# Shaping a minibinder for ribosomal protein S7

The target is 30S ribosomal protein S7 from Candidatus Hodgkinia cicadicola, a component of the small ribosomal subunit. The site is a mostly helical surface where nonpolar side chains lie among polar and charged ones.

The target sequence, which may be one domain of the protein: MSRNRKVNNTVFSYSDKCLMLSKLINYIMRDGKKRMAMLILKKSLDYINDRLHINPLKVLYEAVDNVTPYIEVRNMRIGGVSYQIPIDIPVDRRLGLGLRWMVDAAKQRREVTAWLRLAWEIIDSVLRKSSSFKRRETMHNLAKNNQAFAHMGW

The starting binder, 86 residues long: GLQEMIDVLKKYRKELRKLRKRTKSKKMKKEISFLLRKIKQFFSYARSGDDVPEWIARYKFQVLSDWSEHLIKKAKKRIDTGDDHD

Here is the predicted structure of the unmutated complex.
């Protein structure tokens, strides 16, 4: 893995890190069941700790950093023609989008319980092989391929 | 427990306040002040009592501890090397 500095070094500020668990709980939560979402997250992090023997908070930071996009494309219709225009994602929106993508991807996994699905999406994101990581890479590649239209997105 | 986490953060708070006085950098002063505000928010969160699961508090504590150690090292390095200016 090319990420070999072993520091708590992400694009996220410490303020973002303070908010990360709260935001993640909110994205996991369904029908206002915050306690269930907390339990799912707790069990996922405990599993990661037991399996990897690494501080699960650091594992989570790295996973989210790997799946968080910084550029997206938007479909825009200009003069009757549809374009895919690359647009920078505002820094304050990036954490939420990465967390949402990771939770959405976890829901589609085949593991038996919700907390196992979340745990393995996190682990696979660190390993850069998760569905949420591939989604980020697809979006970034699409934006790169459409750079010629970047001036239209302002 | 929660009181132990509070006690540790109070020690960080004291050291951060000392470094804030020592640094000549307005940016460093602002960074330290921002962190001190977040530590104060943790004390309020911990004292609220109700619906404060210890495992969540422990993760918030870990972030604040890491942040405090990072900023203390950064401030000391800048002061020691003469880079202590904006």
């Amino acid at each position: 893995m090319s990420r070999n500095r072993k520091v708590n070094n992400t694009v996220f500020s410490y303020s973002d890190k303070c908010l990360m668990l709260s935001k993640l709980i909110n994205y996991i939560m369904r029908d206002g069941k915050k306690r269930m979402a907390m339990l799912i997250l707790k069990k996922s992090l405990d599993y990661i700790n037991d399996r990897l023997h690494i501080n699960p908070l650091k594992v989570l930071y790295e996973a989210v950093d790997n799946v968080t996009p910084y550029i997206e494309v938007r479909n825009m219709r200009i003069g009757g023609v549809s374009y895919q225009i690359p647009i920078d994602i505002p820094v304050d929106r990036r954490l939420g989008l990465g967390l949402r993508w990771m939770v959405d991807a976890a829901k589609q996994r085949r593991e038996v319980t919700a907390w196992l699905r979340l745990a393995w999406e996190i682990i696979d994101s660190v390993l850069r092989k998760s569905s949420s990581f591939k989604r980020r890479e697809t979006m970034h590649n699409l934006a790169k391929n459409n750079q010629a239209f970047a001036h239209m997105g302002w | 427990g929660l009181q132990e986490m509070i006690d540790v953060l109070k020690k960080y708070r004291k050291e951060l306040r000392k470094l804030r006085k020592r640094t000549k950098s307005k940016k460093m002063k602002k960074e330290i002040s921002f962190l001190l505000r977040k530590i104060k928010q943790f004390f309020s969160y911990a004292r609220s009592g109700d619906d404060v699961p210890e495992w969540i508090a422990r993760y918030k504590f870990q972030v604040l501890s890491d942040w405090s150690e990072h900023l203390i090292k950064k401030a000391k390095k800048r002061i020691d090397t003469g880079d202590d200016h904006d």

All structures and binding outcomes here are computed, and none is measured.

At the start, the binder's third helix runs from the target's Met38 at one end of the site, past Leu21 and Leu57, to Cys18 and Tyr14 at the other. Its second helix adds Phe34, which rests on the target's Ser15. Every edit is made to the binder, and each variant is compared with the baseline, the best design so far.

## 1. Position 67

Tryptophan 67 to histidine: keep or toss? Toss, as predicted binding worsens.

Trp67, on the third helix, covers the target's Tyr14, Ser15 and Cys18. With histidine there, the binder has no reliable modelled placement. The smaller, more polar ring probably covers this patch poorly.

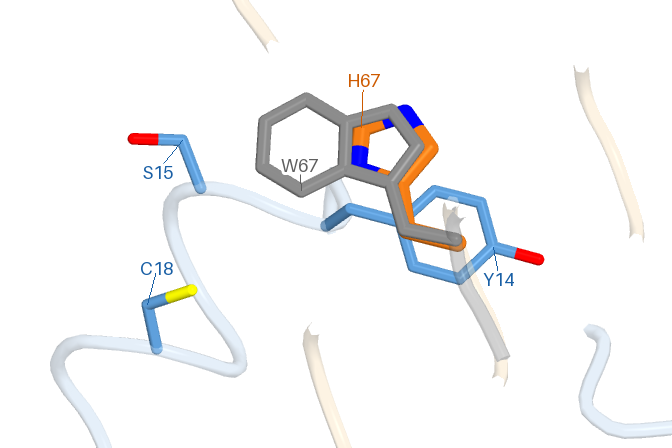
Tryptophan 67 to histidine, laid onto the earlier design's pose, with the old side chain in gray, the new one in orange and the target's Tyr14, Ser15 and Cys18 in blue. These views use one predicted model apiece and draw its polar contacts as dashes; a bond that most other predictions lack is treated as absent in the text.

## 2. Positions 38, 56 and 63

With lysine 38 to glutamine, isoleucine 56 to leucine and valine 63 to isoleucine, is the variant a stronger binder? Yes, it is predicted to be far stronger, and it becomes the baseline.

On the second helix, Lys38 only grazes the target's Ser15, whereas Gln38 lies against Cys18. On the third, position 56 trades the target's Met38 for Leu21 and Ile25. Ile63, one carbon larger than valine, keeps the target's Lys17 and Cys18 and reaches Leu57, which the binder's Gln62 now meets too. Fuller nonpolar packing may explain the gain, though no one edit can claim it.

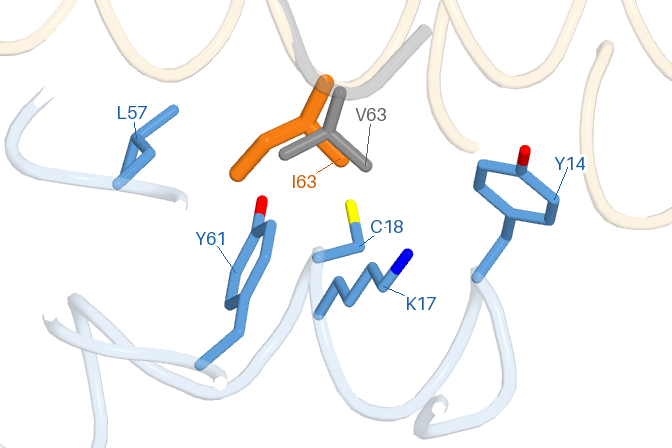
Valine 63 to isoleucine, with the target's Tyr14, Lys17, Cys18, Leu57 and Tyr61.

## 3. Position 34

Does phenylalanine 34 to tryptophan cost anything? No, predicted binding holds about level, and the baseline keeps phenylalanine.

Phe34 presses against the target's Ser15, while tryptophan, with its ring NH, forms a hydrogen bond to it. The two interactions seem to be a roughly even trade.

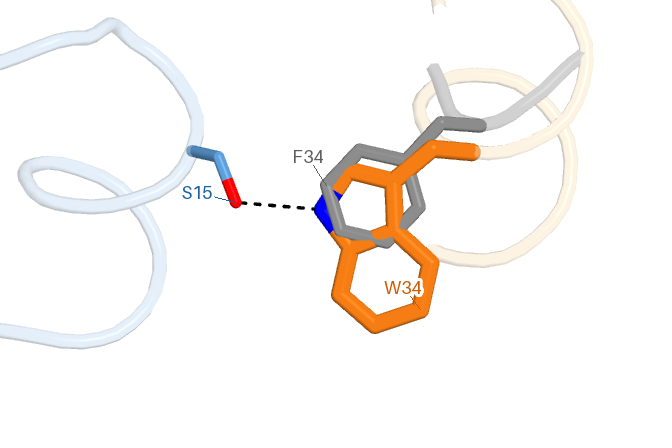
Phenylalanine 34 to tryptophan, with the target's Ser15.

## 4. Positions 62, 63 and 70

How is binding affected by glutamine 62 to arginine, isoleucine 63 to valine and histidine 70 to glutamine? The prediction falls sharply, so the baseline stays.

Gln62 hydrogen-bonds to the target's Asn55 and touches Leu57, but arginine finds no lasting partner. Val63 also gives up the target's Leu57, while Gln70 meets Tyr14 as histidine does. The loss of grip around that leucine is a plausible cause.

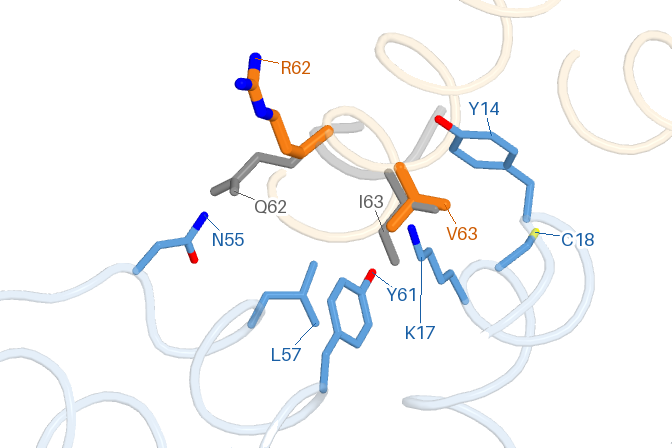
Isoleucine 63 to valine and glutamine 62 to arginine, with the target's Tyr14, Lys17, Cys18, Asn55, Leu57 and Tyr61.

## 5. Position 67

Is tryptophan 67 to tyrosine one to keep or to toss? Keep, because predicted binding improves. This is the new baseline.

Tyrosine releases the target's Ser15 but holds Tyr14 and Cys18, and the binder's Phe34 now reaches that cysteine too. Tyrosine may strike a balance, leaving more room than tryptophan while offering more nonpolar surface than histidine.

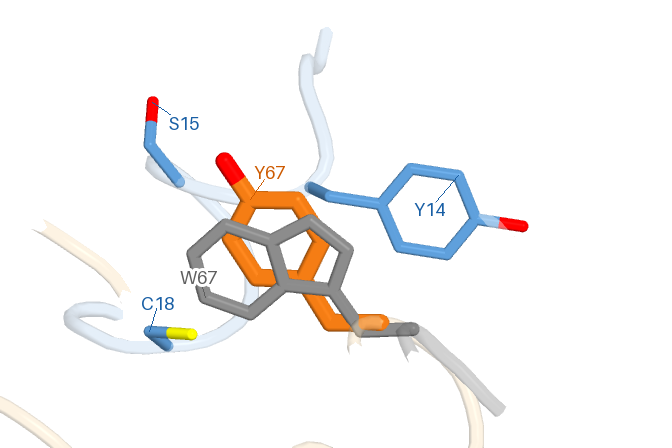
Tryptophan 67 to tyrosine, with the target's Tyr14, Ser15 and Cys18.

## 6. Positions 38, 41 and 67

Do glutamine 38 to phenylalanine, glutamine 41 to lysine and tyrosine 67 to histidine make a stronger binder? No, the modelled binding is weaker, and the edits are dropped.

Phe38 adds the target's Leu19 to its contact with Cys18, and position 41 stays unengaged. His67 keeps the target's Tyr14 but loses Cys18, which also slips from the binder's Phe34. Histidine is a likely contributor, given variant 1, although it is not isolated here.

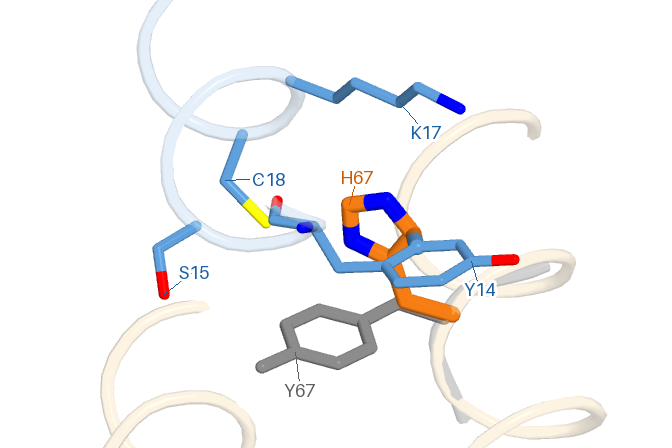
Tyrosine 67 to histidine, with the target's Tyr14, Ser15, Lys17 and Cys18.

## 7. Position 55

Is there a price for tryptophan 55 to glutamine? Yes, predicted binding declines, and the baseline is unchanged.

Trp55, early in the third helix, spreads over the target's Met38, Leu41 and Lys42. The slimmer, polar glutamine meets Lys42 and Asp46 instead. The binder's Tyr45 and Val52 move onto the target's Met38, while Pro53 shifts from there to Lys42 and Leu56 leaves Leu21 and Ile25. In this setting, the rearrangement apparently fails to make up for the missing ring.

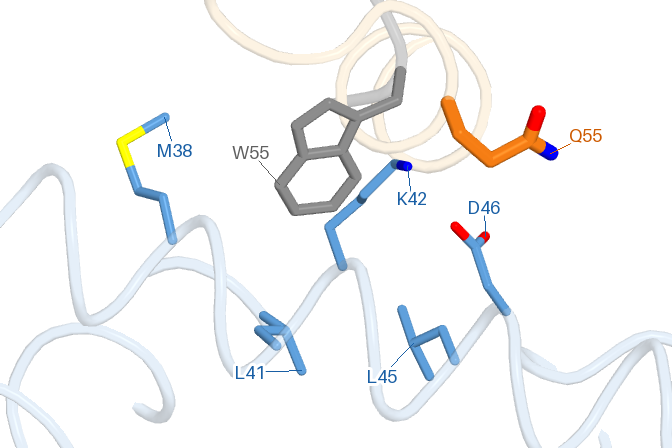
Tryptophan 55 to glutamine, with the target's Met38, Leu41, Lys42, Leu45 and Asp46.

## 8. Position 27

What does lysine 27 to alanine do to binding? Very little, by the prediction, so the baseline stands.

Neither side chain makes a lasting contact with the target from this spot on the second helix, which probably explains why the charge is dispensable.

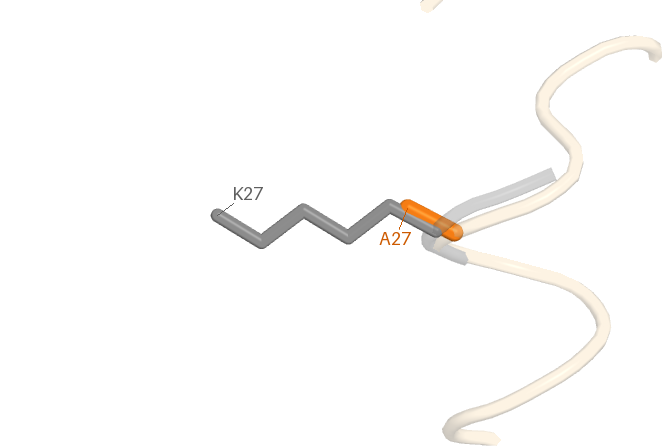
Lysine 27 to alanine, with no target residue close enough to draw.

## 9. Positions 56, 59 and 67

Leucine 56 to methionine, tyrosine 59 to glycine and tyrosine 67 to alanine: keep or toss? Toss, since predicted binding is far worse.

In the baseline, Leu56 meets the target's Leu21 and Ile25, Tyr59 lies across Leu21, Leu45, Pro56 and Leu57, and Tyr67 covers Tyr14 and Cys18. The variant has no dependable placement. Removing both rings presumably strips away much of the binding surface, and glycine may also loosen the helix.

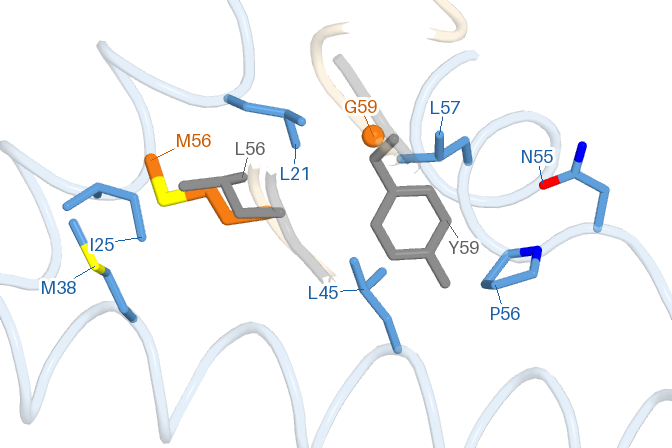
Tyrosine 59 to glycine and leucine 56 to methionine, with the target's Leu21, Ile25, Met38, Leu45, Asn55, Pro56 and Leu57.

## 10. Position 60

Does lysine 60 to asparagine bind more strongly than the baseline? No, the two are predicted to be about equivalent, and lysine stays.

From the third helix, Lys60 hydrogen-bonds to the target's Ser22. The shorter asparagine only brushes Leu21, so that bond appears to contribute little.

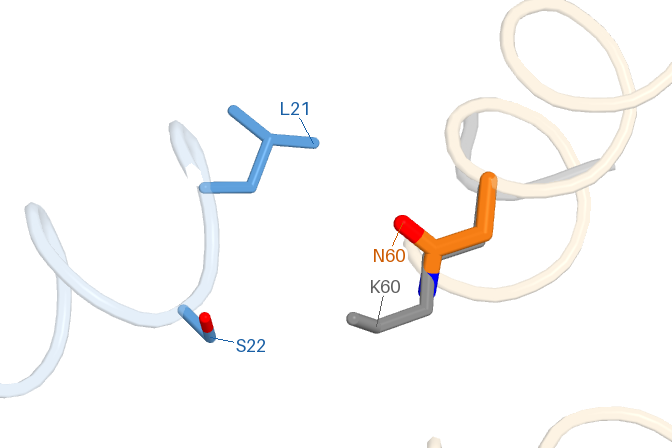
Lysine 60 to asparagine, with the target's Leu21 and Ser22.

## 11. Position 76

Does lysine 76 to arginine cost any binding? No, the prediction holds, and the baseline carries on unchanged.

This swap preserves a positive charge late in the third helix, where neither residue engages the target.

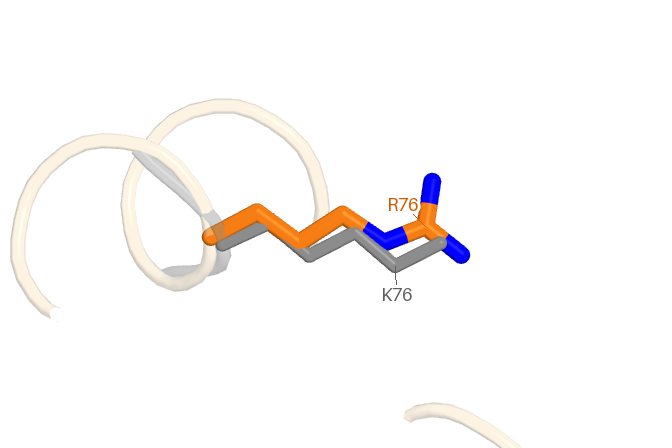
Lysine 76 to arginine, with no target residue near enough to show.

## 12. Positions 34, 59 and 63

How does binding respond to phenylalanine 34 to leucine, tyrosine 59 to arginine and isoleucine 63 to phenylalanine? It is predicted to drop steeply, and the edits are discarded.

The baseline's Phe34 covers the target's Ser15, Cys18 and Leu19, while Tyr59 and Ile63 share its Leu21 and Leu57. The variant's position on the target is uncertain. Arginine may put charge against nonpolar residues and Phe63 may crowd them, but these effects cannot be separated from the loss of the ring at 34.

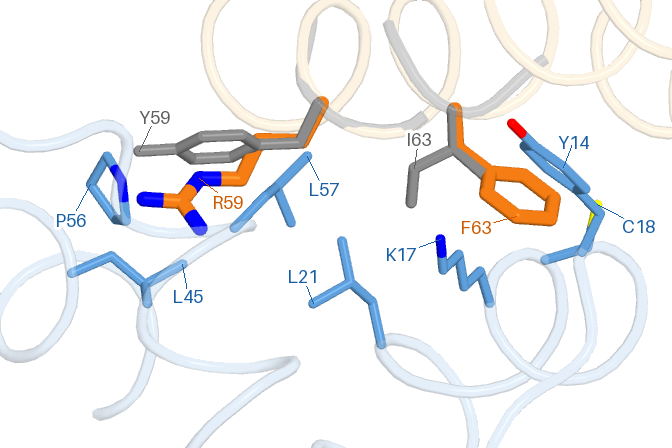
Tyrosine 59 to arginine and isoleucine 63 to phenylalanine, laid onto the earlier design's pose, with the target's Tyr14, Lys17, Cys18, Leu21, Leu45, Pro56 and Leu57.

## 13. Positions 60, 62 and 66

Should lysine 60 to phenylalanine, glutamine 62 to tyrosine and aspartate 66 to glycine be kept or tossed? Tossed, as computed binding worsens.

Phe60 exchanges the bond to the target's Ser22 for contact with Leu21, and the binder's Leu56 shifts from that leucine to Met38. Tyr62 loses the target's Asn55 and Leu57. Position 66 skims the target's Tyr14 either way. Losing the Gln62 contacts, or placing flexible glycine in a helix, could account for the decline.

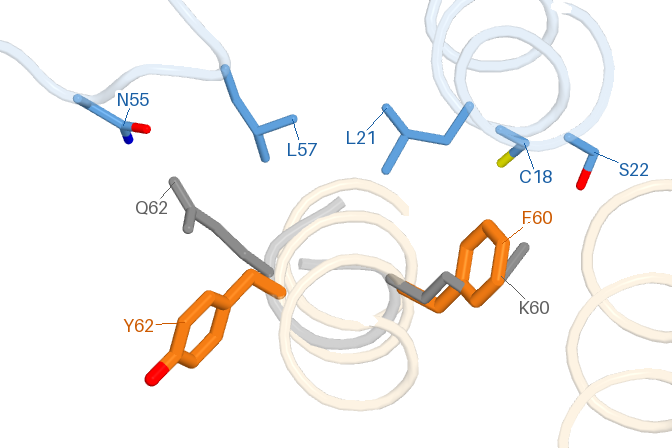
Lysine 60 to phenylalanine and glutamine 62 to tyrosine, with the target's Cys18, Leu21, Ser22, Asn55 and Leu57.

## 14. Positions 34, 53 and 67

Is the variant with phenylalanine 34 to serine, proline 53 to phenylalanine and tyrosine 67 to leucine stronger? No, it is predicted to be far weaker, so the baseline remains.

Little Ser34 loses hold of the target, though Leu67 still covers Tyr14 and Cys18 and adds Ser15. Phe53 meets the target's Arg35 as well as Met38. The binder's Asp50 and Asp51 form salt bridges to that arginine, and its Tyr45 hydrogen-bonds to the target's Lys34.

Meanwhile, the binder's Trp55 leaves the target's Met38, and Gln62 leaves Asn55 and Leu57. The new polar links seem unable to repay these losses.

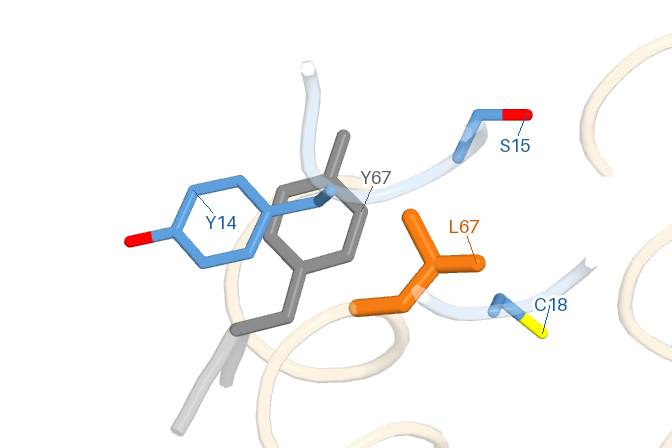
Tyrosine 67 to leucine, with the target's Tyr14, Ser15 and Cys18.

## 15. Positions 34, 62 and 63

Is anything lost with phenylalanine 34 to leucine, glutamine 62 to valine and isoleucine 63 to valine? Yes, a great deal of predicted binding, and the baseline stays.

All three side chains shrink. Leu34 and Val62 make no lasting contact, and Val63 keeps the target's Lys17 and Cys18 but loses Leu21 and Leu57. As in variant 4, retreat from the target's Leu57 accompanies a large drop, which suggests that reach matters here.

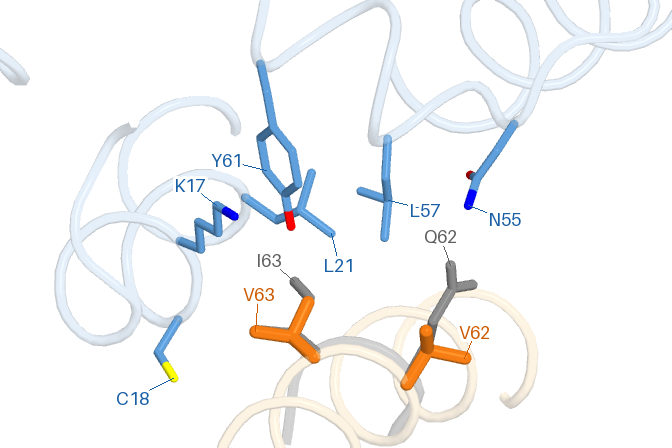
Isoleucine 63 to valine and glutamine 62 to valine, with the target's Lys17, Cys18, Leu21, Asn55, Leu57 and Tyr61.

## 16. Positions 53, 55 and 60

How is binding affected by proline 53 to alanine, tryptophan 55 to glutamine and lysine 60 to asparagine? Positively, in the prediction, and this variant becomes the baseline.

Ala53 eases off the target's Met38, Gln55 retains only Lys42, and Asn60 leaves Ser22 to settle against Leu21. The binder's Tyr45 takes up the target's Met38, Val52 meets Arg35, and Asp50 forms a salt bridge to that arginine. The binder's Gln38 loses the target's Cys18, and Leu56 leaves Leu21 and Ile25.

Alone, Gln55 lowers the prediction and Asn60 leaves it level, so context matters. Replacing rigid proline may let this end of the helix reseat, but Ala53 is never tested by itself.

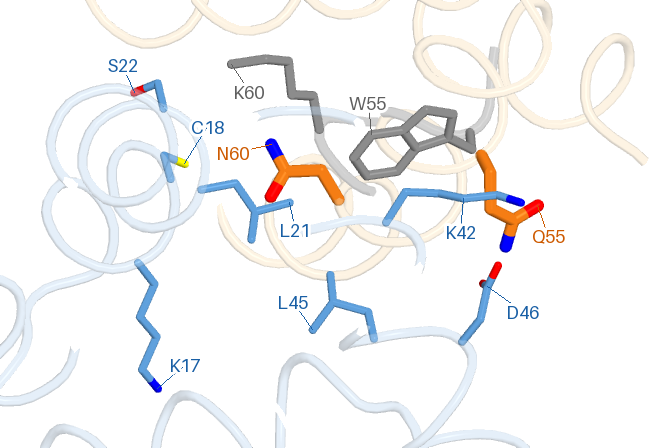
Tryptophan 55 to glutamine and lysine 60 to asparagine, with the target's Lys17, Cys18, Leu21, Ser22, Lys42, Leu45 and Asp46.

## 17. Positions 52, 62 and 67

Valine 52 to phenylalanine, glutamine 62 to glutamate and tyrosine 67 to methionine: keep or toss? Toss, for predicted binding is much worse.

Val52 now nestles among the target's Arg35, Met38, Leu39 and Lys42. Gln62 only brushes the target's Asn55, and Tyr67 covers Tyr14, Ser15 and Cys18. The variant yields no trustworthy placement, so its contacts cannot explain the result. Crowding at 52, new charge at 62 and the missing ring at 67 are all candidates.

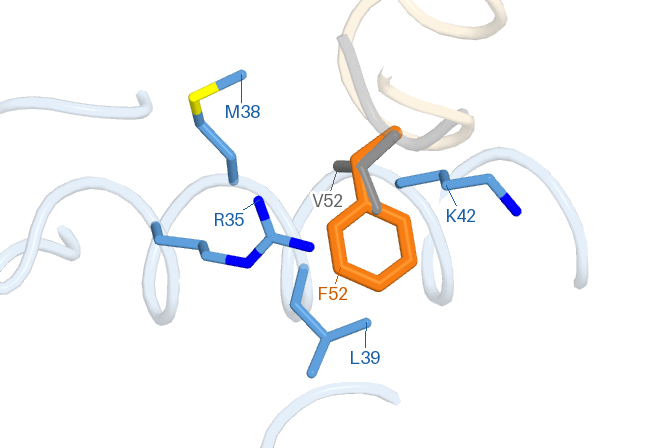
Valine 52 to phenylalanine, with the target's Arg35, Met38, Leu39 and Lys42.

## 18. Position 59

Does tyrosine 59 to glutamine give a stronger binder? No, it is expected to be weaker, and tyrosine stays.

Tyr59 lies against the target's Leu45, Pro56 and Leu57 and hydrogen-bonds to Asp46. Glutamine keeps only Leu45, while the binder's Asn60 loses the target's Leu21 and Ile63 loses Cys18. The ring seems to help seat its neighbors as well as make its own contacts.

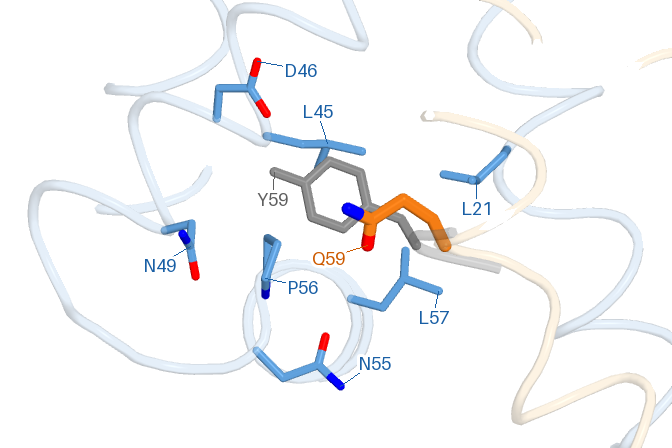
Tyrosine 59 to glutamine, with the target's Leu21, Leu45, Asp46, Asn49, Asn55, Pro56 and Leu57.

## The resulting design

The best design overall is variant 16, which carries Gln38, Leu56 and Ile63 from variant 2 and Tyr67 from variant 5, along with its own Ala53, Gln55 and Asn60. Its interface is modelled with confidence, and it is predicted to bind far better than the start.

Its sequence: GLQEMIDVLKKYRKELRKLRKRTKSKKMKKEISFLLRQIKQFFSYARSGDDVAEQLARYNFQILSDYSEHLIKKAKKRIDTGDDHD

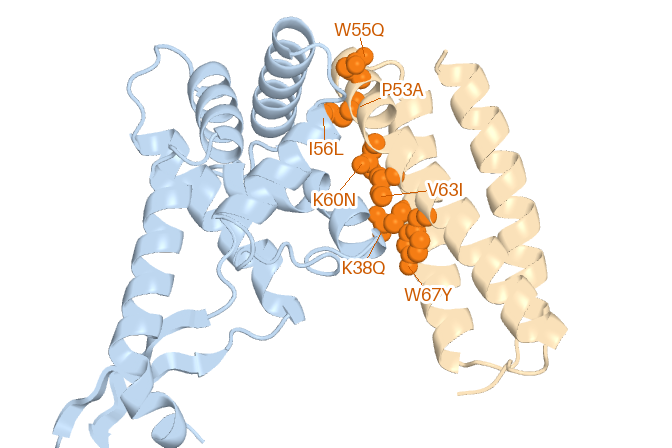
The final complex, with the target in pale blue, the binder in pale orange and the side chains that differ from the start as orange spheres.

## What this target wants

The predictions favor a helix with closely fitted, largely nonpolar side chains along the site. Tyrosine is preferred at binder position 59, over the target's Leu45, Pro56 and Leu57, and at 67, over Tyr14 and Cys18. Ile63 sits between them, His70 adds to the cover on the target's Tyr14, and an aromatic residue at 34 supports this end. Position 63 favors isoleucine and 62 glutamine, though the evidence for both comes only from combined edits.

At the other end, the best prediction has the binder's Val52, Leu56 and Tyr45 gathered around the target's Met38, with Asp50 paired to Arg35. Glutamine at 55 is favored only in the company of Ala53 and Asn60. The edits at 27 and 76, which make no lasting contact with the target, matter little.

The predictions argue against histidine at 67 and glutamine at 59. Less directly, they argue against shrinking 34 or 63, putting glycine in the binding helix, or giving up established packing for new salt bridges.